# Mutating a minibinder against fungal non-histone chromosomal protein 6

The starting design was an 81-residue minibinder that rested two helices against its target, fungal non-histone chromosomal protein 6. All structures and binding outcomes described here were computed rather than measured.

Target sequence: MPKAATKSKSGKGAKGGRKKDPNAPKRGLSAYMFFANEQRDNVREENPGISFGQVGKILGERWKALTDKQRAPYEAKAAADKKRYEDEKQAYNAQADGDDDSSS

Starting design: QLADRSEAEKREFLSDFRTFARVMIDPNKVEKSERRKERFIRRAELEVLRIIERTPSRRGVEDRMFRLLMSRLADFLALPQ

Backbone model:
């Protein structure tokens, strides 16, 4: 959140909660969500004319059938995205509080 | 404009969206509360109705429903519990 110089909207609230802010960092995706993003198009191509709900059912069944080894790349993507979110959130909060300890 | 759909089509899109949403939520075992899941789905369905009204093609509706769900799920699944 940028500091508005004249408005006194500096947000001195000691509570850490933030309302929706278009500049706030976006939360990370879960492993399952990365799987769905990567596999949705494949399911649609394999099943022309398939309904939206049926794509979801197939993705869910495929996700449940994965072994831990097969889930590992999606878990890695989710962990990296969670770290990205935490780093961005820390930098966002540091700028809002005037703290200059943000490092990437 | 193809956004003027029958009630039957709207019901089918909503049913499809609900099916997809629950499949994304339930297998993760992240959320145990049926009330919280239902609230999430119903809030998202309000936006799905807008997508149905404003998007002329079936594939466009499906793509926007998917993007909506992924965006909302990121917040929903990231919460503790």
């Amino acid at each position: 959140m940028p500091k508005a110089a004249t408005k006194s909207k500096s947000g001195k609230g000691a509570k850490g909660g933030r309302k929706k802010d278009p500049n706030a960092p976006k939360r990370g995706l879960s492993a399952y969500m990365f799987f769905a993003n990567e596999q949705r198009d494949n399911v649609r191509e394999e099943n022309p004319g398939i309904s939206f709900g049926q794509v979801g059912k197939i993705l869910g069944e495929r996700w449940k059938a994965l072994t831990d080894k097969q889930r590992a790349p999606y878990e890695a993507k989710a962990a990296a995205d969670k770290k990205r979110y935490e780093d961005e959130k820390q930098a966002y909060n540091a700028q809002a509080d005037g703290d200059d300890d943000s490092s990437s | 404009q193809l956004a003027d759909r029958s009630e039957a089509e709207k019901r089918e899109f909503l049913s499809d969206f609900r099916t997809f949403a629950r499949v994304m939520i339930d297998p993760n075992k992240v959320e145990k509360s049926e009330r919280r899941k239902e609230r999430f789905i119903r809030r998202a369905e309000l936006e799905v109705l807008r997508i149905i009204e404003r998007t002329p093609s079936r594939r466009g509706v499906e793509d926007r429903m998917f993007r909506l769900l992924m965006s909302r799920l990121a917040d929903f699944l990231a919460l503790p519990q």

Binder helix 1 ran along the target's Phe52 to Leu59 and reached its Tyr32 and Met33. Helix 3 also covered Phe52 and Met33, and set acidic side chains against the target's Arg27, Arg40 and Arg44. Each candidate was made from the best design so far and compared with it. Mutated positions always belong to the binder.

## Phe66Trp

Phe66, in helix 3, packed against the target's Ala36, Asn37, Arg40 and Phe52. Per the model, Phe66Trp probably impaired recognition of the target, and it was dropped.

Tryptophan kept those contacts, reached target Leu59 and hydrogen-bonded to Asn37, but binder Phe20 lost target Val55 and Leu59. The larger ring may have crowded its neighbour.

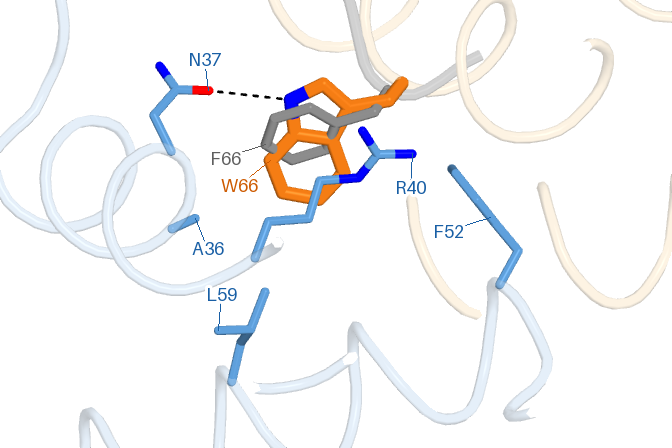
Phe66Trp with target Ala36, Asn37, Arg40, Phe52 and Leu59, showing the old side chain in gray, the new one in orange and target residues in blue. These views use one predicted model apiece and draw its polar contacts as dashes; the description keeps to bonds found in a majority of the models.

## Arg59Ile

Arg59, in helix 3, lay near a like charge, the target's Arg44. Following Arg59Ile, predicted binding was reduced, so arginine stayed.

Isoleucine made no lasting contact with the target. Removing an apparent repulsion should help in principle, and the contacts did not explain the loss.

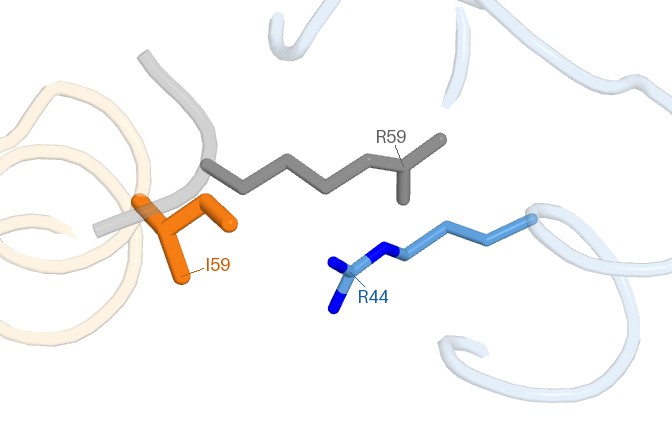
Arg59Ile with target Arg44.

## Asp75Glu

Asp75, in helix 3, packed against the target's loop residue Arg27 and formed a salt bridge with it. With Asp75Glu, engagement was expected to be enhanced, and this candidate became the best design so far.

Glutamate still lay against Arg27, but the salt bridge disappeared, as did binder Phe20's contact with target Leu59. The contacts offered no explanation, although glutamate generally suits a helix better than aspartate does.

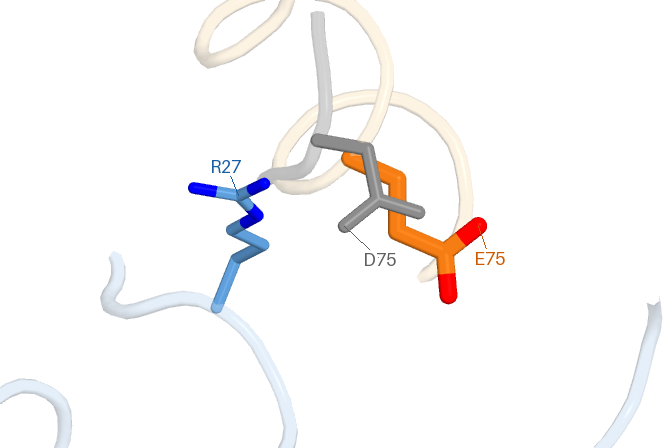
Asp75Glu with target Arg27.

## Arg59Trp

This candidate again replaced the arginine near target Arg44. Per the model, Arg59Trp probably impaired recognition severely, and it was discarded.

Tryptophan packed against Arg44 and binder Phe20 regained target Leu59. However, binder Asp63 lost its salt bridge to Arg44, and Asp16 its hydrogen bond to target Gly53. Both replacements of Arg59 were hydrophobic, so this position may prefer a polar side chain.

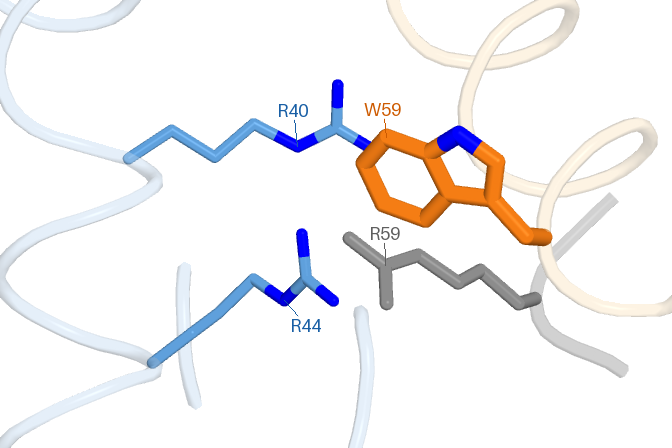
Arg59Trp with target Arg40 and Arg44.

## Ala74Tyr

Ala74, in helix 3, touched the target's Arg27. Following Ala74Tyr, predicted binding fell sharply, and alanine was retained.

Tyrosine spread across target Arg27, Gly28 and Leu29, while binder Phe20 traded target Val55 for Leu59. A large ring against this loop may have shifted the binder's seating.

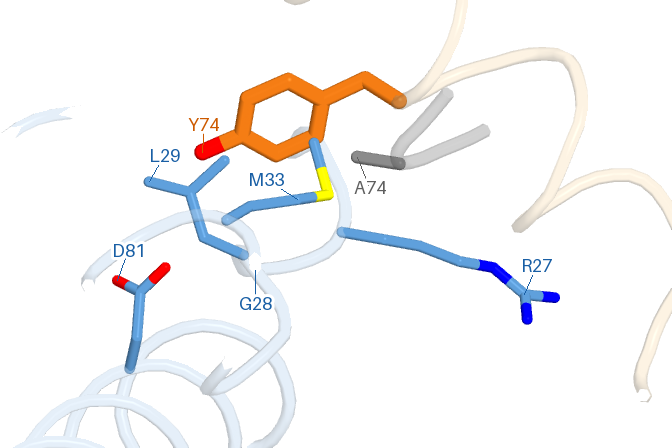
Ala74Tyr with target Arg27, Gly28, Leu29, Met33 and Asp81.

## Val23Glu and Glu62Arg

Val23, in helix 1, packed on target Gly56 and Lys57. Glu62, in helix 3, touched target Phe52, made a backbone hydrogen bond with Arg40 and, in the best design so far, formed a salt bridge with Arg44. With Val23Glu and Glu62Arg, engagement was expected to be greatly impaired, and neither was kept.

Glu23 held valine's contacts and added a backbone hydrogen bond with target Tyr32, but Arg62 retained only Phe52. Reversing a charge beside two arginines was a plausible cause, though neither mutation was tested alone.

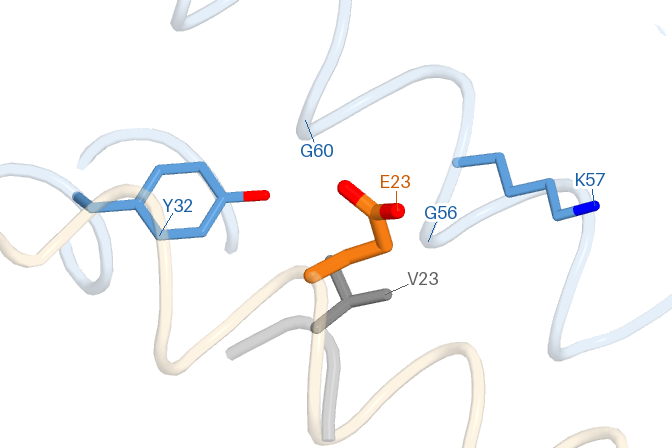
Val23Glu with target Tyr32, Gly56, Lys57 and Gly60.

## Asp16Phe

Asp16, in helix 1, packed on target Phe52 and Gly53 and hydrogen-bonded to the Gly53 backbone. Per the model, Asp16Phe probably damaged recognition badly, so aspartate stayed.

No reliable bound arrangement emerged. Phenylalanine cannot supply aspartate's side-chain hydrogen bond, and it may have been too bulky so close to the target's backbone.

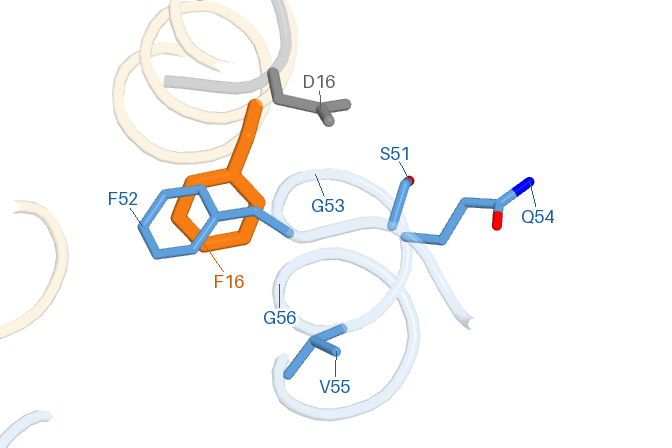
Asp16Phe, laid onto the earlier design's pose, with target Ser51 through Gly56.

## Glu62Trp

Here Glu62, the partner of target Arg40, Arg44 and Phe52, was changed alone. Following Glu62Trp, predicted binding was much reduced, and the candidate was set aside.

Tryptophan packed against all three and target Val55, but the salt bridge and backbone hydrogen bond were gone. Extra packing apparently could not replace polar interactions on this positively charged patch.

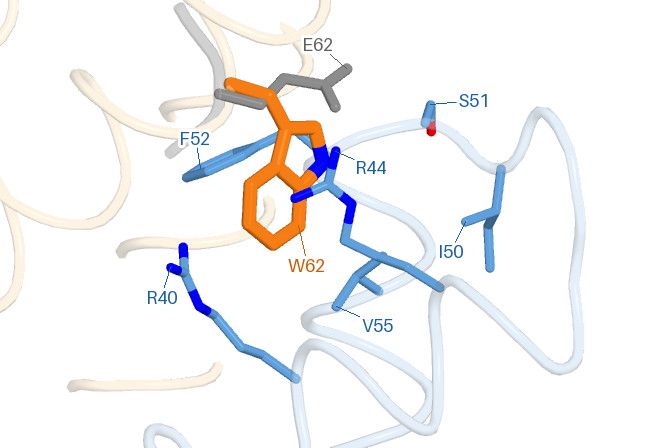
Glu62Trp with target Arg40, Arg44, Ile50, Ser51, Phe52 and Val55.

## Glu62Tyr and Glu75Ala

Glu62 paired with target Arg44, while Glu75 rested on target Arg27. With Glu62Tyr and Glu75Ala, engagement was expected to be far weaker, and both glutamates stayed.

The binder could not be placed with confidence. Losing two acids that faced arginines may have been responsible, but their shares could not be separated.

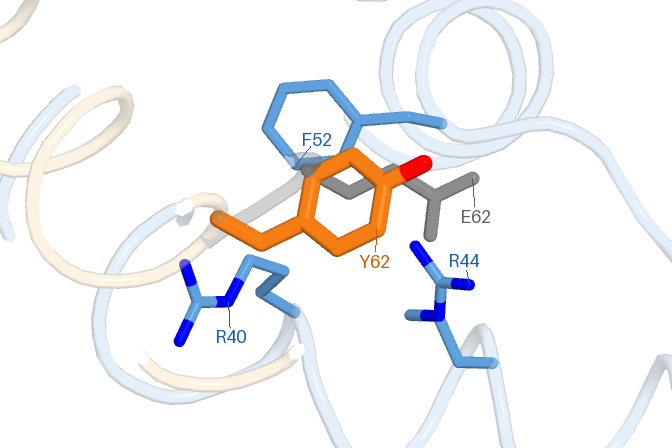
Glu62Tyr with target Arg40, Arg44 and Phe52.

## Asp63Lys

Asp63, in helix 3, formed salt bridges with target Arg40 and Arg44. Per the model, Asp63Lys probably impaired recognition heavily, and it was rejected.

Lysine only grazed Arg40, and binder Ala74 lost target Arg27. The likely reason was that a positive charge turned attraction to the arginine pair into repulsion.

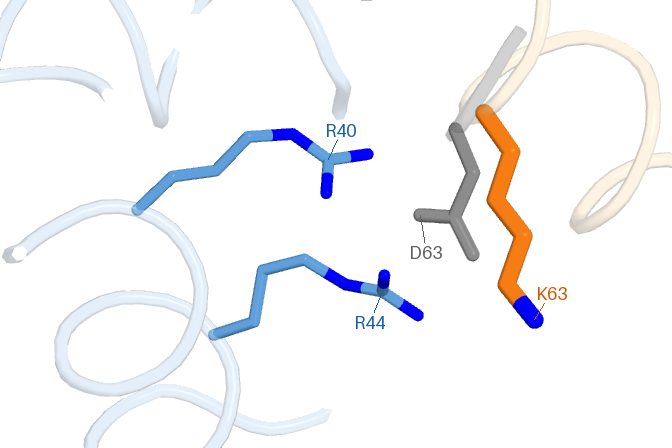
Asp63Lys with target Arg40 and Arg44.

## Phe17Val

Phe17, in helix 1, only brushed the target's Phe52. Following Phe17Val, predicted binding dropped steeply, so phenylalanine remained.

Valine had no persistent target contact. Binder Leu69 now met target Phe52, and Phe20 lost target Val55. This rearrangement suggested that Phe17 supported the binder's own packing behind the interface.

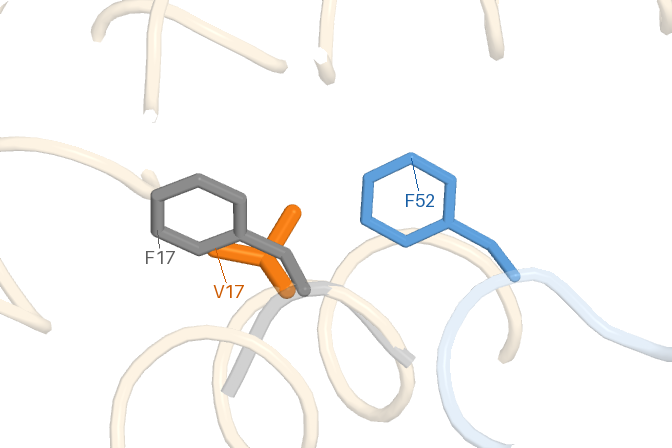
Phe17Val with target Phe52.

## Phe20Tyr and Val23Tyr

In helix 1, Phe20 packed on target Phe52, Val55 and Gly56, and Val23 on Gly56 and Lys57. With Phe20Tyr and Val23Tyr, engagement was expected to suffer greatly, and the pair was dropped.

Both tyrosines kept those partners, but binder Asp16, Thr19 and Met24 lost packing on target Gly53, Lys57 and Met33, respectively. The combined bulk may have lifted the helix away.

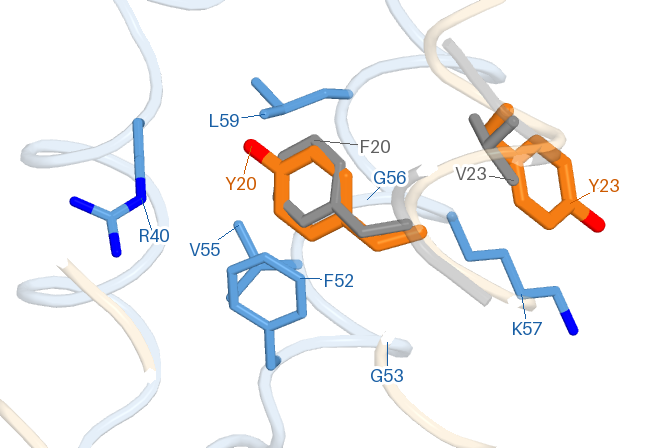
Phe20Tyr and Val23Tyr with target Arg40, Phe52, Gly53, Val55, Gly56, Lys57 and Leu59.

## Glu62Tyr and Ala74Asp

Glu62 faced target Arg40, Arg44 and Phe52, and Ala74 touched target Arg27. Per the model, Glu62Tyr with Ala74Asp probably impaired recognition severely, and neither was adopted.

No trustworthy complex was obtained. Every candidate lacking Glu62 had fared badly, making its loss a suspect and leaving the effect of Ala74Asp unknown.

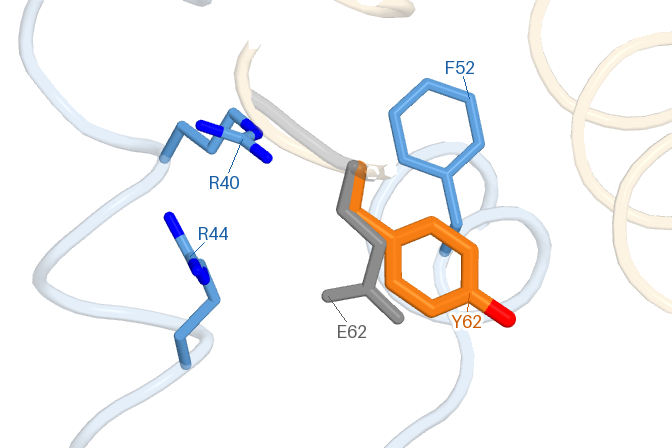
Glu62Tyr, laid onto the earlier design's pose, with target Arg40, Arg44 and Phe52.

## Phe66Gln and Arg72Gln

Phe66 sat among target Ala36, Asn37, Arg40 and Phe52, whereas Arg72, also in helix 3, had no regular partner on the target. Following Phe66Gln and Arg72Gln, predicted binding was greatly reduced, and both were discarded.

Gln66 hydrogen-bonded to Asn37 and Arg40 but packed only on Arg40 and Phe52, and Gln72 stayed clear. Binder Asp16 lost its hydrogen bond, and Met24 lost target Met33. As with tryptophan, new hydrogen bonds seemed a poor substitute for phenylalanine's fit, although Arg72Gln may have contributed.

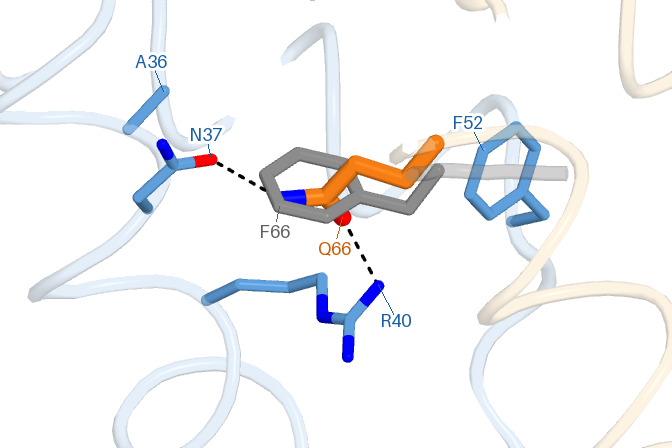
Phe66Gln with target Ala36, Asn37, Arg40 and Phe52.

## Pro27Ala and Leu73Gly

Pro27, in helix 1, packed on target Tyr32, and Leu73, in helix 3, on target Met33. With Pro27Ala and Leu73Gly, engagement was expected to be enhanced, and both joined Asp75Glu in the best design so far.

Ala27 kept Tyr32. Gly73 hardly reached Met33, but binder Leu77 now packed there, and Phe20 regained target Leu59. Binder Met24 lost target Ala36, and Ala74 lost target Arg27. The smaller residues may have let the helices settle differently, but neither could be credited alone.

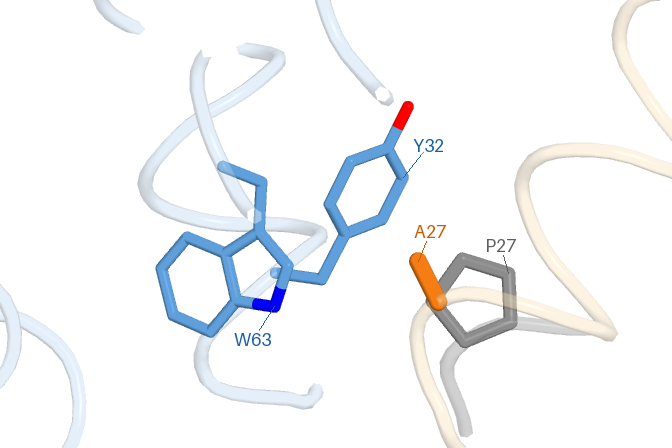
Pro27Ala with target Tyr32 and Trp63.

## Leu69Phe

Leu69, in helix 3, made only glancing contact with target Met33. Per the model, Leu69Phe probably weakened recognition greatly, so leucine stayed.

Phenylalanine packed on Met33, and binder Asn28 met target Tyr32. Yet binder Met24 lost Met33, while Asp16 and Phe20 lost packing on target Gly53 and Leu59. The ring appeared to gain its contact at helix 1's expense.

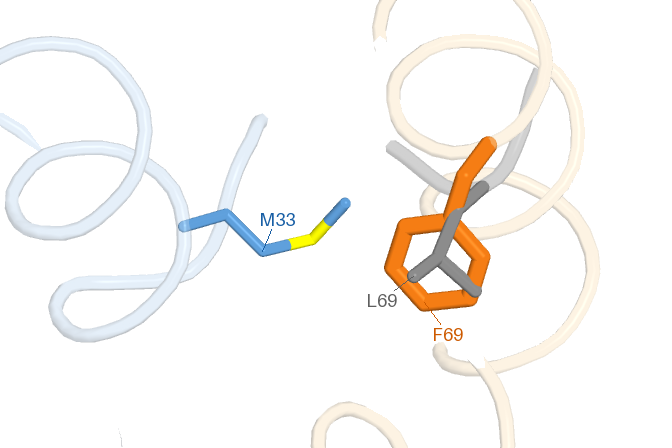
Leu69Phe with target Met33.

## Lys32Ala

Lys32, in a binder loop, had no sustained contact with the target. Following Lys32Ala, predicted binding was essentially unaltered, and the mutation was not carried forward.

Alanine likewise stayed clear, as suited a position outside the interface.

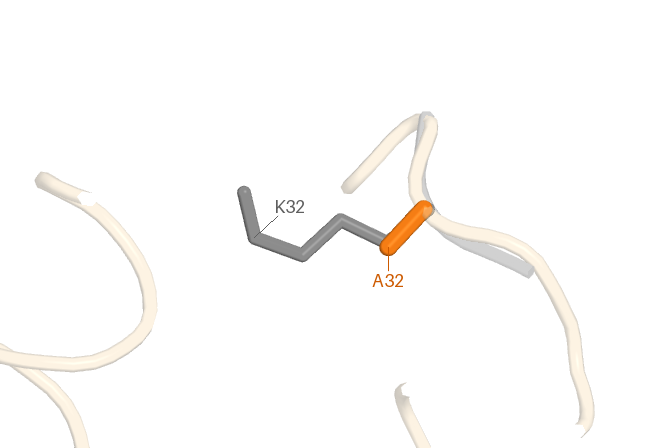
Lys32Ala, with no target residue close enough to be drawn.

## Phe20Ile and Val23Ile

Phe20 now packed on target Phe52, Gly56 and Leu59, and Val23 on Gly56 and Lys57. With Phe20Ile and Val23Ile, engagement was expected to be impaired, and the pair was rejected.

Ile20 missed Leu59 and Ile23 missed Gly56. Binder Thr19 lost target Gly53, though Met70 gained target Asn37. Together with the tyrosine pair, this suggested that shape mattered here beyond hydrophobicity, without showing which position mattered more.

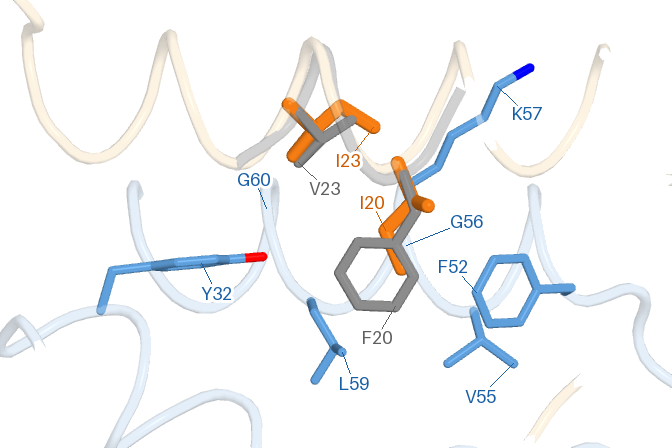
Phe20Ile and Val23Ile with target Tyr32, Phe52, Val55, Gly56, Lys57, Leu59 and Gly60.

## Asp63Glu

Asp63 still bridged target Arg40 and Arg44. Per the model, Asp63Glu probably left recognition intact, and aspartate was retained.

Glutamate made both salt bridges. Set beside the lysine result, this implied that charge mattered more than length.

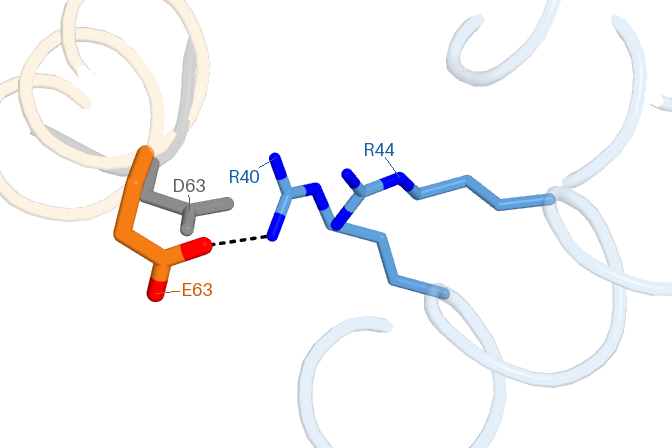
Asp63Glu with target Arg40 and Arg44.

## The final design and what the target wants

The best design overall carried Pro27Ala, Leu73Gly and Asp75Glu. It had a confidently modelled interface and was predicted to bind far better than the starting design.

Final design: QLADRSEAEKREFLSDFRTFARVMIDANKVEKSERRKERFIRRAELEVLRIIERTPSRRGVEDRMFRLLMSRGAEFLALPQ

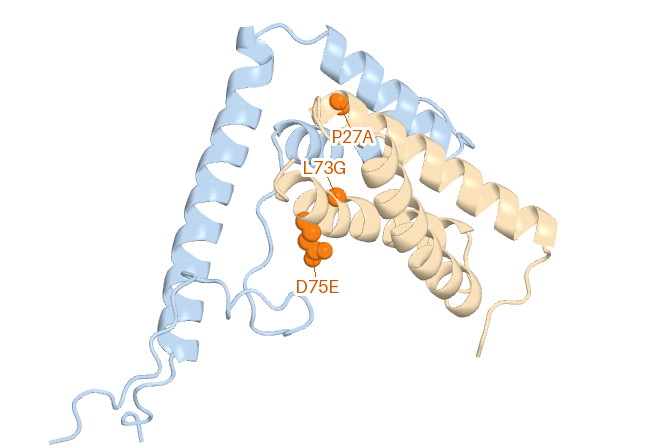
The whole final complex, with the target in pale blue, the binder in pale orange and side chains that differ from the start as orange spheres.

The predictions favored a closely fitted hydrophobic centre, with binder Phe20 and Phe66 around target Phe52 and Val23 against target Gly56 and Lys57. Beside it they favored acids: Asp16 at the backbone of target Gly53, and Glu62 with either aspartate or glutamate at binder position 63 facing the target's Arg40 and Arg44. Near target Tyr32, Met33 and Arg27, they preferred the small binder pair Ala27 and Gly73, along with Ala74 and Glu75. Binder Phe17 and Arg59 were worth keeping despite little direct contact.

The predictions argued against reversing the charges facing the arginine pair, and against bulkier aromatic residues at binder positions 16, 59, 62, 66, 69 and 74. Where such rings gained contacts, the binder usually lost others that appeared to matter more.